Editing a minibinder against a DUF943 family protein

The target, a DUF943 family protein from Enterobacteriaceae: MKNKFPVMLLCLFMIGAIYNFWTLRPVSILYVYSDGYGIVNLVVDHMPLTDRGKIGWYLAHREYIQSTYPLFPEIRHRYYVTNVGEGFTNQENSPHEDLRCFPAIDSKKNCVIKDYFLIVDENVNENTRFYVSDGEVEYQMMSEHKLEFIPRPEALQE

The starting 89-residue minibinder: GATVYPLPFGDHGTAYLTIDDKGNVDIEFEEDSTVTKSDAMEVYLQMFEIISSKLESLEDEEVQEELLFNVANLLIKFGEEVEFRYVED

Structure prediction before any mutation:
């Protein structure tokens, strides 16, 4: 008599394959803004589903970003990875949203809603810090691919 | 006890699948490894092969059910570890 457990295992792996491998599709960088000093905003079409996956994407692109926007010891460097959402917009089409607009885009729809997948503090002689989950969760990079969770201040009051 | 299965991928990395005789299962990648889509698929298929063999070797239906439940969580963790280490070809 055939046990149903092997079929259930196959189904789990088939569902897992669709889920896990669909999320690995390439991220498209649609626009890059730089203030020329320490702020870079990367507007992307999507990111990995998990907070660790978002950080991993940044780490894979870190060398490219730093070759284009070098770090300087006397200024603070912050990178935003911004969700394009349903596309570029403007005040007229998104009147109740907090917008970041890019004048260099030659279009009336030259803004994004301030919706960040990831914020990175990348400073000389400091461990890289990551802010995920809408800024509620902080990680510090201890070594390549090793992260330390930074508890919220009230959790540290003992 | 627990058995650790090394799961090599390409010529450059290894993941480790841990299975015990109570149906617990876990996956870990080498700390500083990077993973392509092909690497992830290679590990994924090896996990399926090994877990399938383990499931068939178990006689206790309660342990089999526990293993299947834990595999769902394993596949979520697999995805998180791969996404974190992912590089494009």
């Amino acid at each position: 008599m055939k046990n149903k457990f092997p079929v259930m295992l196959l189904c789990l792996f088939m569902i897992g394959a669709i889920y896990n491998f669909w999320t690995l599709r390439p991220v498209s960088i649609l626009y890059v803004y730089s203030d020329g000093y320490g702020i870079v905003n990367l507007v992307v079409d999507h990111m990995p589903l998990t907070d660790r996956g978002k950080i991993g994407w940044y780490l894979a692109h870190r060398e490219y970003i730093q070759s284009t926007y070098p770090l300087f010891p006397e200024i603070r460097h912050r990178y935003y990875v911004t969700n394009v959402g349903e596309g570029f917009t403007n005040q007229e089409n998104s009147p109740h949203e907090d917008l970041r607009c890019f004048p260099a885009i030659d279009s009336k729809k030259n803004c994004v809603i301030k919706d960040y997948f990831l914020i990175v503090d990348e400073n000389v002689n400091e461990n890289t810090r990551f802010y995920v989950s809408d800024g509620e969760v902080e990680y510090q990079m201890m070594s390549e691919h090793k992260l330390e969770f930074i508890p919220r201040p009230e959790a540290l009051q003992e | 006890g627990a058995t650790v299965y090394p799961l090599p991928f390409g010529d450059h990395g290894t993941a480790y699948l841990t299975i015990d005789d109570k149906g617990n299962v876990d996956i870990e990648f080498e700390e500083d490894s990077t993973v392509t889509k092909s690497d992830a698929m290679e590990v994924y298929l090896q996990m399926f092969e090994i877990i399938s063999s383990k499931l068939e070797s178990l006689e206790d239906e309660e342990v089999q059910e526990e293993l299947l439940f834990n595999v769902a969580n394993l596949l979520i963790k697999f995805g998180e570890e791969v996404e974190f280490r992912y590089v494009e070809d």

The site included a largely hydrophobic target helix running from Phe5 to Leu24, which faced the binder's two helices. Beside it, the target's Pro48–Thr50 loop, Arg52 and Leu147 met the end of the binder's second helix. All structures and binding effects here are computed estimates, which experiments would have to confirm. Each step edited the best binder so far, called the parent.

Step 1 put tyrosine in place of Glu31 and aspartate in place of Glu83, and the pair was predicted to impair binding. Glu31 had hydrogen-bonded to the target's Ser143 and touched Lys146, whereas the tyrosine found no lasting partner. The shorter Asp83 still bonded to the target's Thr50 but lost the bonds to Thr23 and the loop backbone. Either loss could have mattered, and the parent stayed.

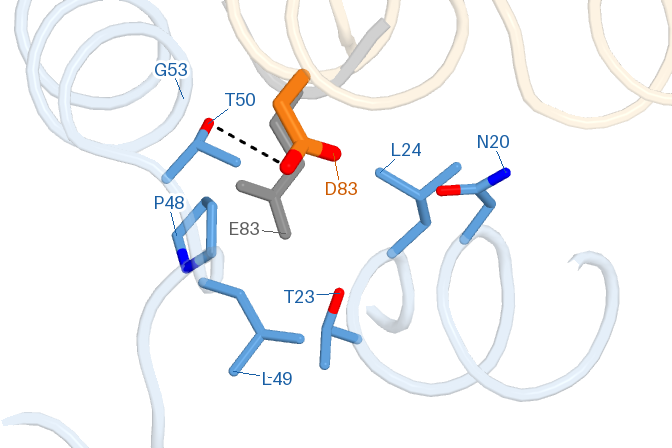
Aspartate in place of Glu83 near Thr23, Pro48 and Thr50, with the old side chain gray, the new one orange and target residues blue. Throughout, dashed lines are the polar contacts of just the one model drawn; the discussion ignores those that don't recur across predictions.

Step 2 again used tyrosine in place of Glu31, now with methionine in place of Glu88. Computed binding went down. Met88 left the target's Pro26 for Ile29, His61 and Tyr64, while Tyr31 again gave up the glutamate's contacts. The shared tyrosine was a plausible cause of both declines, though it was never tested alone. Neither edit was kept.

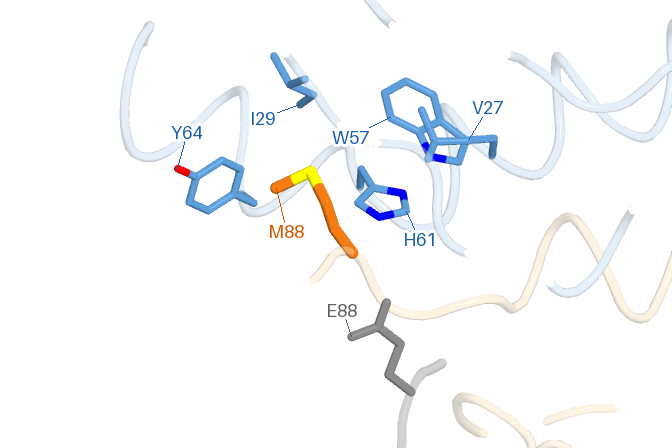
Methionine in place of Glu88 near the target's Ile29, His61 and Tyr64, with the old binder laid onto the new pose.

With tryptophan in place of Met41 and phenylalanine in place of Ser52, step 3 left predicted binding about the same. Trp41 added the target's Ala17 to an existing Phe21 contact, and Phe52 rested against the target's Pro6 and Leu9, where serine had only grazed Leu9. Covering more hydrophobic surface brought no evident benefit, and the parent remained.

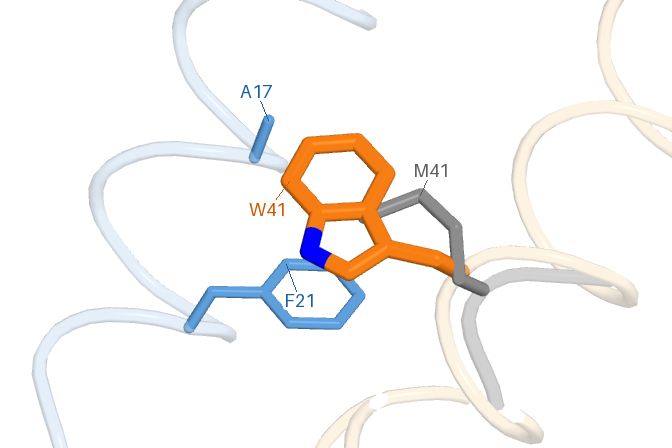
Tryptophan in place of Met41 beside the target's Ala17 and Phe21.

Step 4 introduced histidine in place of Tyr44 and glutamine in place of Glu83, and this design was predicted to bind more tightly. The smaller His44 kept a hydrogen bond to the backbone of the target's Phe13 but let go of Gly16 and Phe21. Gln83 retained only the bond to the target's Thr23. The thinner contacts did not explain the gain, although a neutral amide may be cheaper to bury than a carboxylate. Both edits were carried forward.

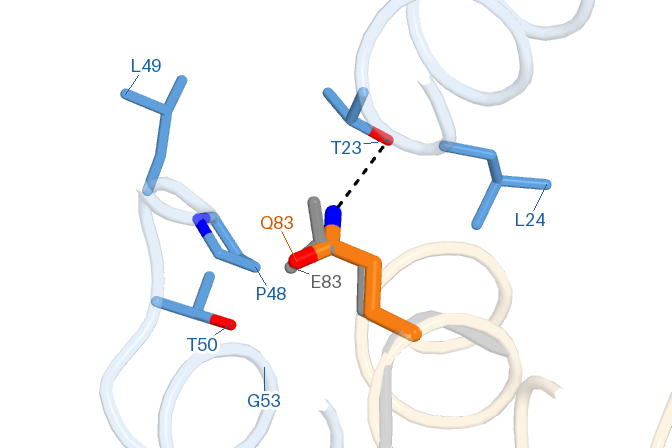
Glutamine in place of Glu83 among the target's Thr23, Pro48, Leu49 and Thr50.

In step 5, glycine in place of Ile51 and leucine in place of Gln64 were predicted to impair binding severely. The model could no longer place the binder reliably. Ile51 had covered the target's Leu9 and Phe13, and Gln64 had touched its Phe5. Glycine removes a hydrophobic side chain and tends to destabilize helices, making it the likelier culprit, but both edits were dropped without being separated.

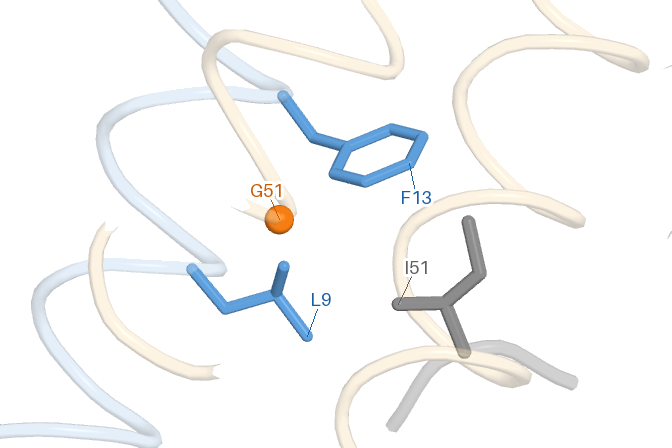
Glycine in place of Ile51 near the target's Leu9 and Phe13, with the variant laid onto the earlier design's pose.

Step 6 brought arginine in place of Lys37 and aspartate in place of Glu80, and computed binding went up. Arg37 stayed against the target's Phe21 and added a hydrogen bond to the Leu24 backbone. Asp80 preserved the salt bridge with the target's Arg52 and gained a bond to Thr50, while the binder's Gln83 now bonded to the target's Tyr19. Each edit kept its charge while changing its reach, which may have improved the polar fit. This became the parent.

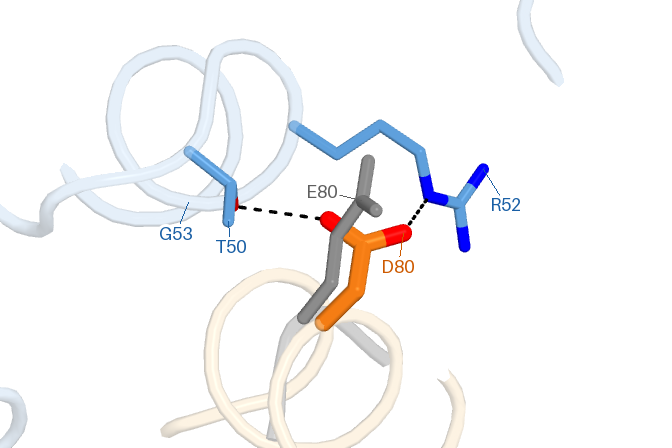
Aspartate in place of Glu80 beside the target's Thr50 and Arg52.

Step 7, with glutamate in place of Ala72 and tyrosine in place of Gln83, was far less likely to bind, by the model. Ala72 had brushed the target's Leu12, and the glutamate made no stable contact. Tyr83 reached the target's Trp57 and bonded to the Thr23 backbone, but gave up glutamine's bonds to Tyr19, Leu49 and Thr50. Ring contacts may have been a poor exchange for that network. The parent was unchanged.

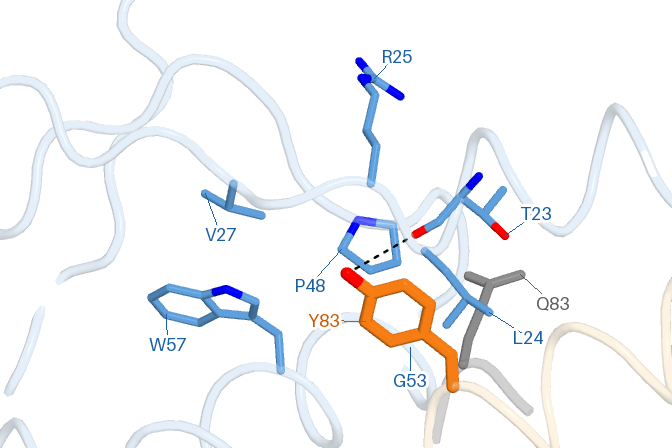
Tyrosine in place of Gln83 among the target's Thr23, Leu24, Pro48 and Trp57.

Step 8 paired tyrosine in place of Gln83 with glutamine in place of Phe84, and computed binding fell steeply. Tyr83 made no hydrogen bonds here. Phe84 had lain against the target's Arg52, His145 and Leu147, but the polar glutamine touched only Arg52, and the binder's Asp80 lost its salt bridge too. With several losses at once, the blame could not be divided. Both edits were discarded.

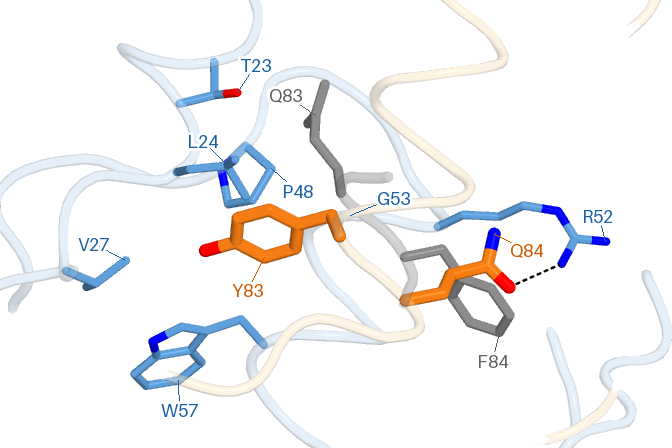
Tyrosine in place of Gln83 and glutamine in place of Phe84 near the target's Thr23, Pro48 and Arg52.

Tyrosine in place of Leu68 and asparagine in place of Asp80 made up step 9, which was predicted to bind much more weakly. Tyr68 kept the target's Phe5, Met8 and Leu9 and added Leu12, but the binder's Ile51, Leu55 and Glu61 lost contacts along that helix, possibly through crowding. Asn80, similar in shape to aspartate but uncharged, lost the salt bridge to the target's Arg52 and only skimmed Thr50. The parent was retained.

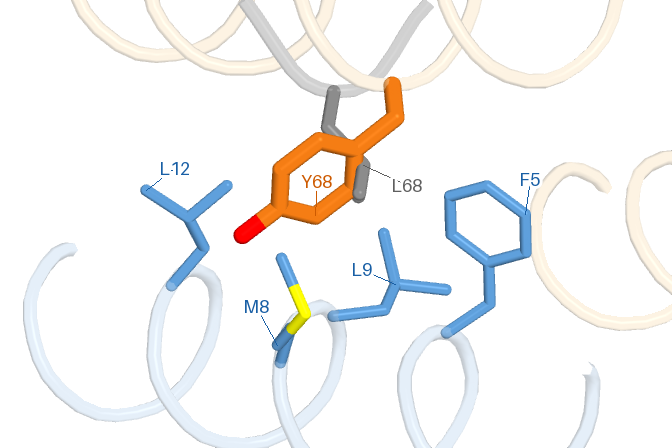
Tyrosine in place of Leu68 against the target's Phe5, Met8, Leu9 and Leu12.

Step 10 tried asparagine in place of Gly79 and lysine in place of Asp80, a combination expected to hurt binding badly. Asn79 gained hydrogen bonds to the target's Asn20 and Thr23. Lysine, however, shares the charge of the target's Arg52, and the salt bridges from binder positions 80 and 81 both disappeared. Together with step 9, this suggested that position 80 should stay acidic. Neither edit went forward.

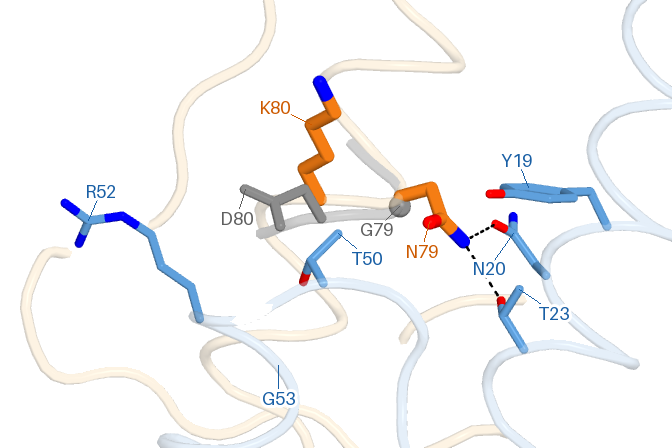
Asparagine in place of Gly79 and lysine in place of Asp80 near the target's Asn20, Thr23, Thr50 and Arg52.

In step 11, isoleucine in place of Arg37 and isoleucine in place of Phe84 sent computed binding sharply down. Ile37 touched the target's Leu24 but could not donate arginine's hydrogen bond, and it left Phe21. Ile84, like the earlier glutamine, reached only the target's Arg52, and the binder's Asp80 again lost its salt bridge. Hydrophobicity may not be enough at position 84 without the breadth of a ring. The parent stood.

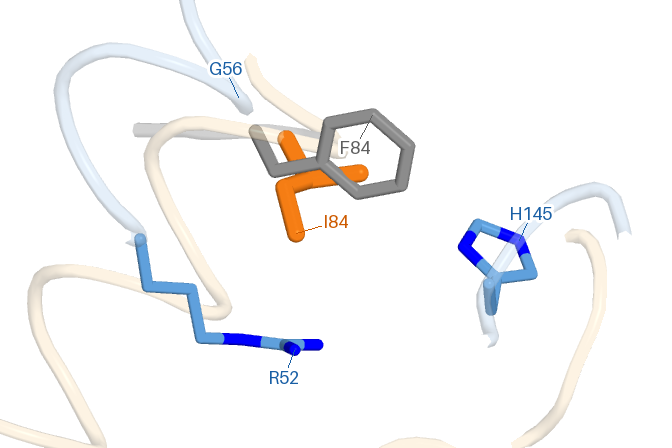
Isoleucine in place of Phe84 near the target's Arg52, Gly56 and His145, with the old binder laid onto the new pose.

Step 12 made a single edit, alanine in place of Val82, and it was predicted to improve binding. Alanine touched the target's Leu24 just as valine had. Around it, the binder's Arg37, Met41 and Gln83 gained contacts with the target's Arg25, Asn20 and Leu24, respectively, and the binder's Arg85 no longer sat near the like-charged target Arg52. A smaller, helix-friendly residue probably let this region settle more comfortably. The alanine joined the parent.

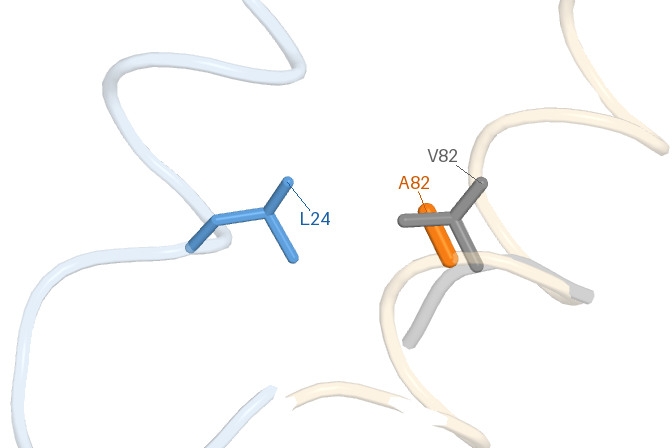
Alanine in place of Val82 beside the target's Leu24.

Step 13 combined leucine in place of His44 with tyrosine in place of Gln83, and was predicted to bind far more weakly. Leu44 stayed against the target's Phe13 and Ala17 but had no side-chain donor for the backbone bond. Tyr83 again traded glutamine's hydrogen bonds for contacts extending to the target's Trp57. Its poor showing with three different companion edits pointed to the tyrosine, without clearing the leucine. Both were set aside.

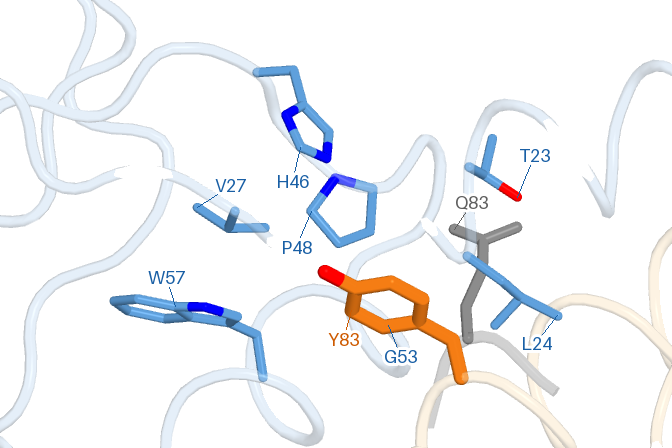
Tyrosine in place of Gln83 near the target's Thr23, Leu24, Pro48 and Trp57.

For step 14, tyrosine in place of Arg37 and methionine in place of Leu55 were expected to hurt binding considerably. Tyr37 preserved a bond to the backbone of the target's Phe21 but lost contact with Arg25. Met55 touched only the target's Phe5, where leucine had also covered Pro6 and Leu9. These modest changes did not fully explain so large a drop, and the parent stayed.

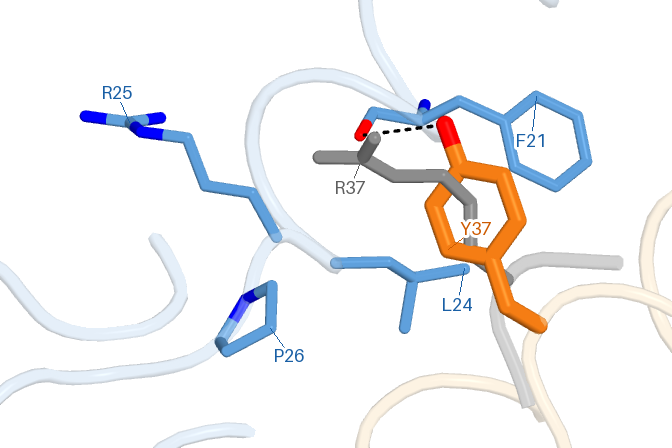
Tyrosine in place of Arg37 beside the target's Phe21, Leu24 and Arg25.

Step 15 placed isoleucine in place of Ser52 and leucine in place of Glu88. By the model, the result was much less likely to bind. Ile52 met the target's Pro6 and Leu9, as phenylalanine had in step 3 without apparent harm. Leu88 still touched the target's Pro26 but lost the hydrogen bond to the Val27 backbone. That cast some suspicion on the leucine, though neither edit was isolated and neither was kept.

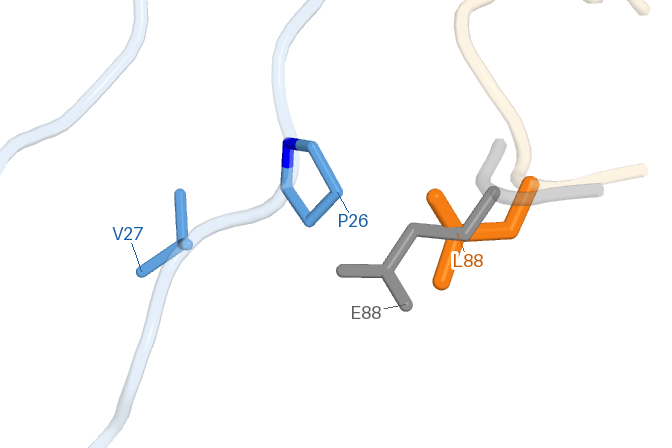
Leucine in place of Glu88 beside the target's Pro26 and Val27.

Step 16 put glutamate in place of Gln83, restoring the original residue, and computed binding went down. Glutamate kept the bonds to the target's Tyr19 and loop backbone and even added bonds to Thr23 and Thr50, while the binder's His44 lost its hold on the target's Phe13. The extra bonds perhaps could not repay the cost of burying a charge near the binder's acidic Asp80 and Glu81. Glutamine stayed, and this single edit suggested it had contributed to the gain in step 4.

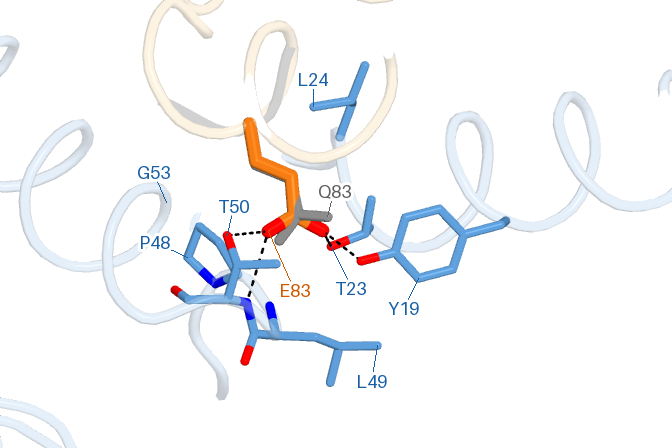
Glutamate in place of Gln83 among the target's Tyr19, Thr23, Leu49 and Thr50.

With arginine in place of Asp32 and alanine in place of Leu55, step 17 showed little change in predicted binding. Arg32 formed a salt bridge with the target's Glu144, which aspartate had hardly contacted. Ala55 kept the target's Phe5 but lost Pro6 and Leu9, as methionine had in step 14. A gain and a loss may have cancelled, or both positions may matter little. The parent was not replaced.

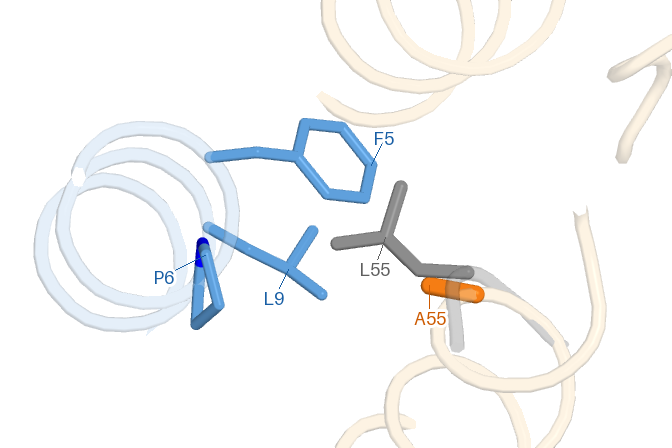
Alanine in place of Leu55 near the target's Phe5, Pro6 and Leu9.

Step 18 tested lysine in place of Gln83, which was predicted to impair binding greatly. Lysine bonded to the target's Asn20 and Thr23 but abandoned Tyr19, Pro48 and the backbone of Leu49 and Thr50. Its amine can only donate hydrogen bonds, whereas glutamine's amide also accepts them, which may explain the poor match to this loop. The edit was dropped.

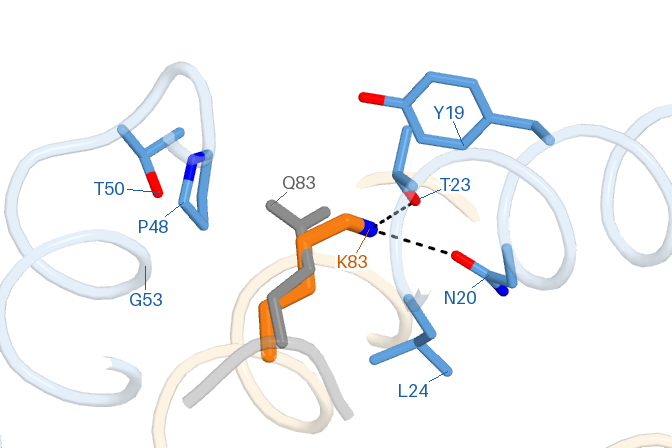
Lysine in place of Gln83 among the target's Tyr19, Asn20, Thr23 and Thr50.

The best design overall came from step 12 and carried Arg37, His44, Asp80, Ala82 and Gln83. It had a confidently modelled interface and was predicted to bind much more tightly than the starting design.

Its sequence: GATVYPLPFGDHGTAYLTIDDKGNVDIEFEEDSTVTRSDAMEVHLQMFEIISSKLESLEDEEVQEELLFNVANLLIKFGDEAQFRYVED

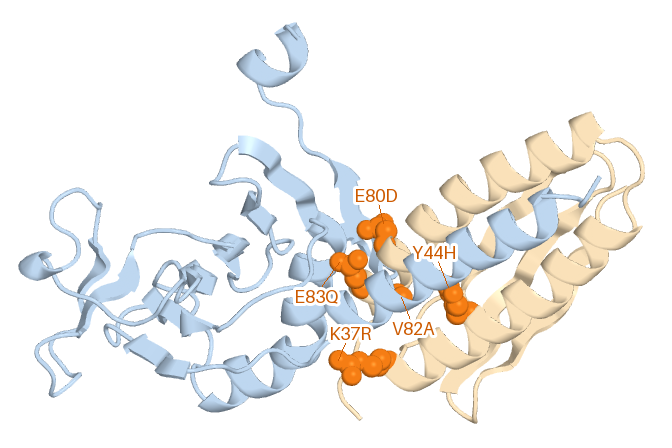
The whole final complex, with the target pale blue, the binder pale orange and side chains that differ from the start as orange spheres.

For this target, the predictions favor a hydrophobic binder face, formed by Met47, Phe48, Ile51, Leu55, Leu68, Val71 and Leu75, over the target helix from Phe5 to Phe13. Adding bulk there brought no predicted gain, and the design with glycine at position 51 fared very poorly. Further along, they favor side chains that can hydrogen-bond to the target's backbone, namely the binder's Arg37, His44 and Glu88, although the evidence came from paired edits.

Around the target's Thr50 and Arg52, the predictions favor acidic residues at binder positions 80 and 81, a small alanine at 82, a neutral glutamine at 83 and a broad phenylalanine at 84 that reaches the target's Leu147. Only the preferences at 82 and 83 were established by single edits. The predictions argue against a charge or a bulky ring at 83, against removing the acid at 80 or the ring at 84, and against assuming that more contacts will mean tighter binding.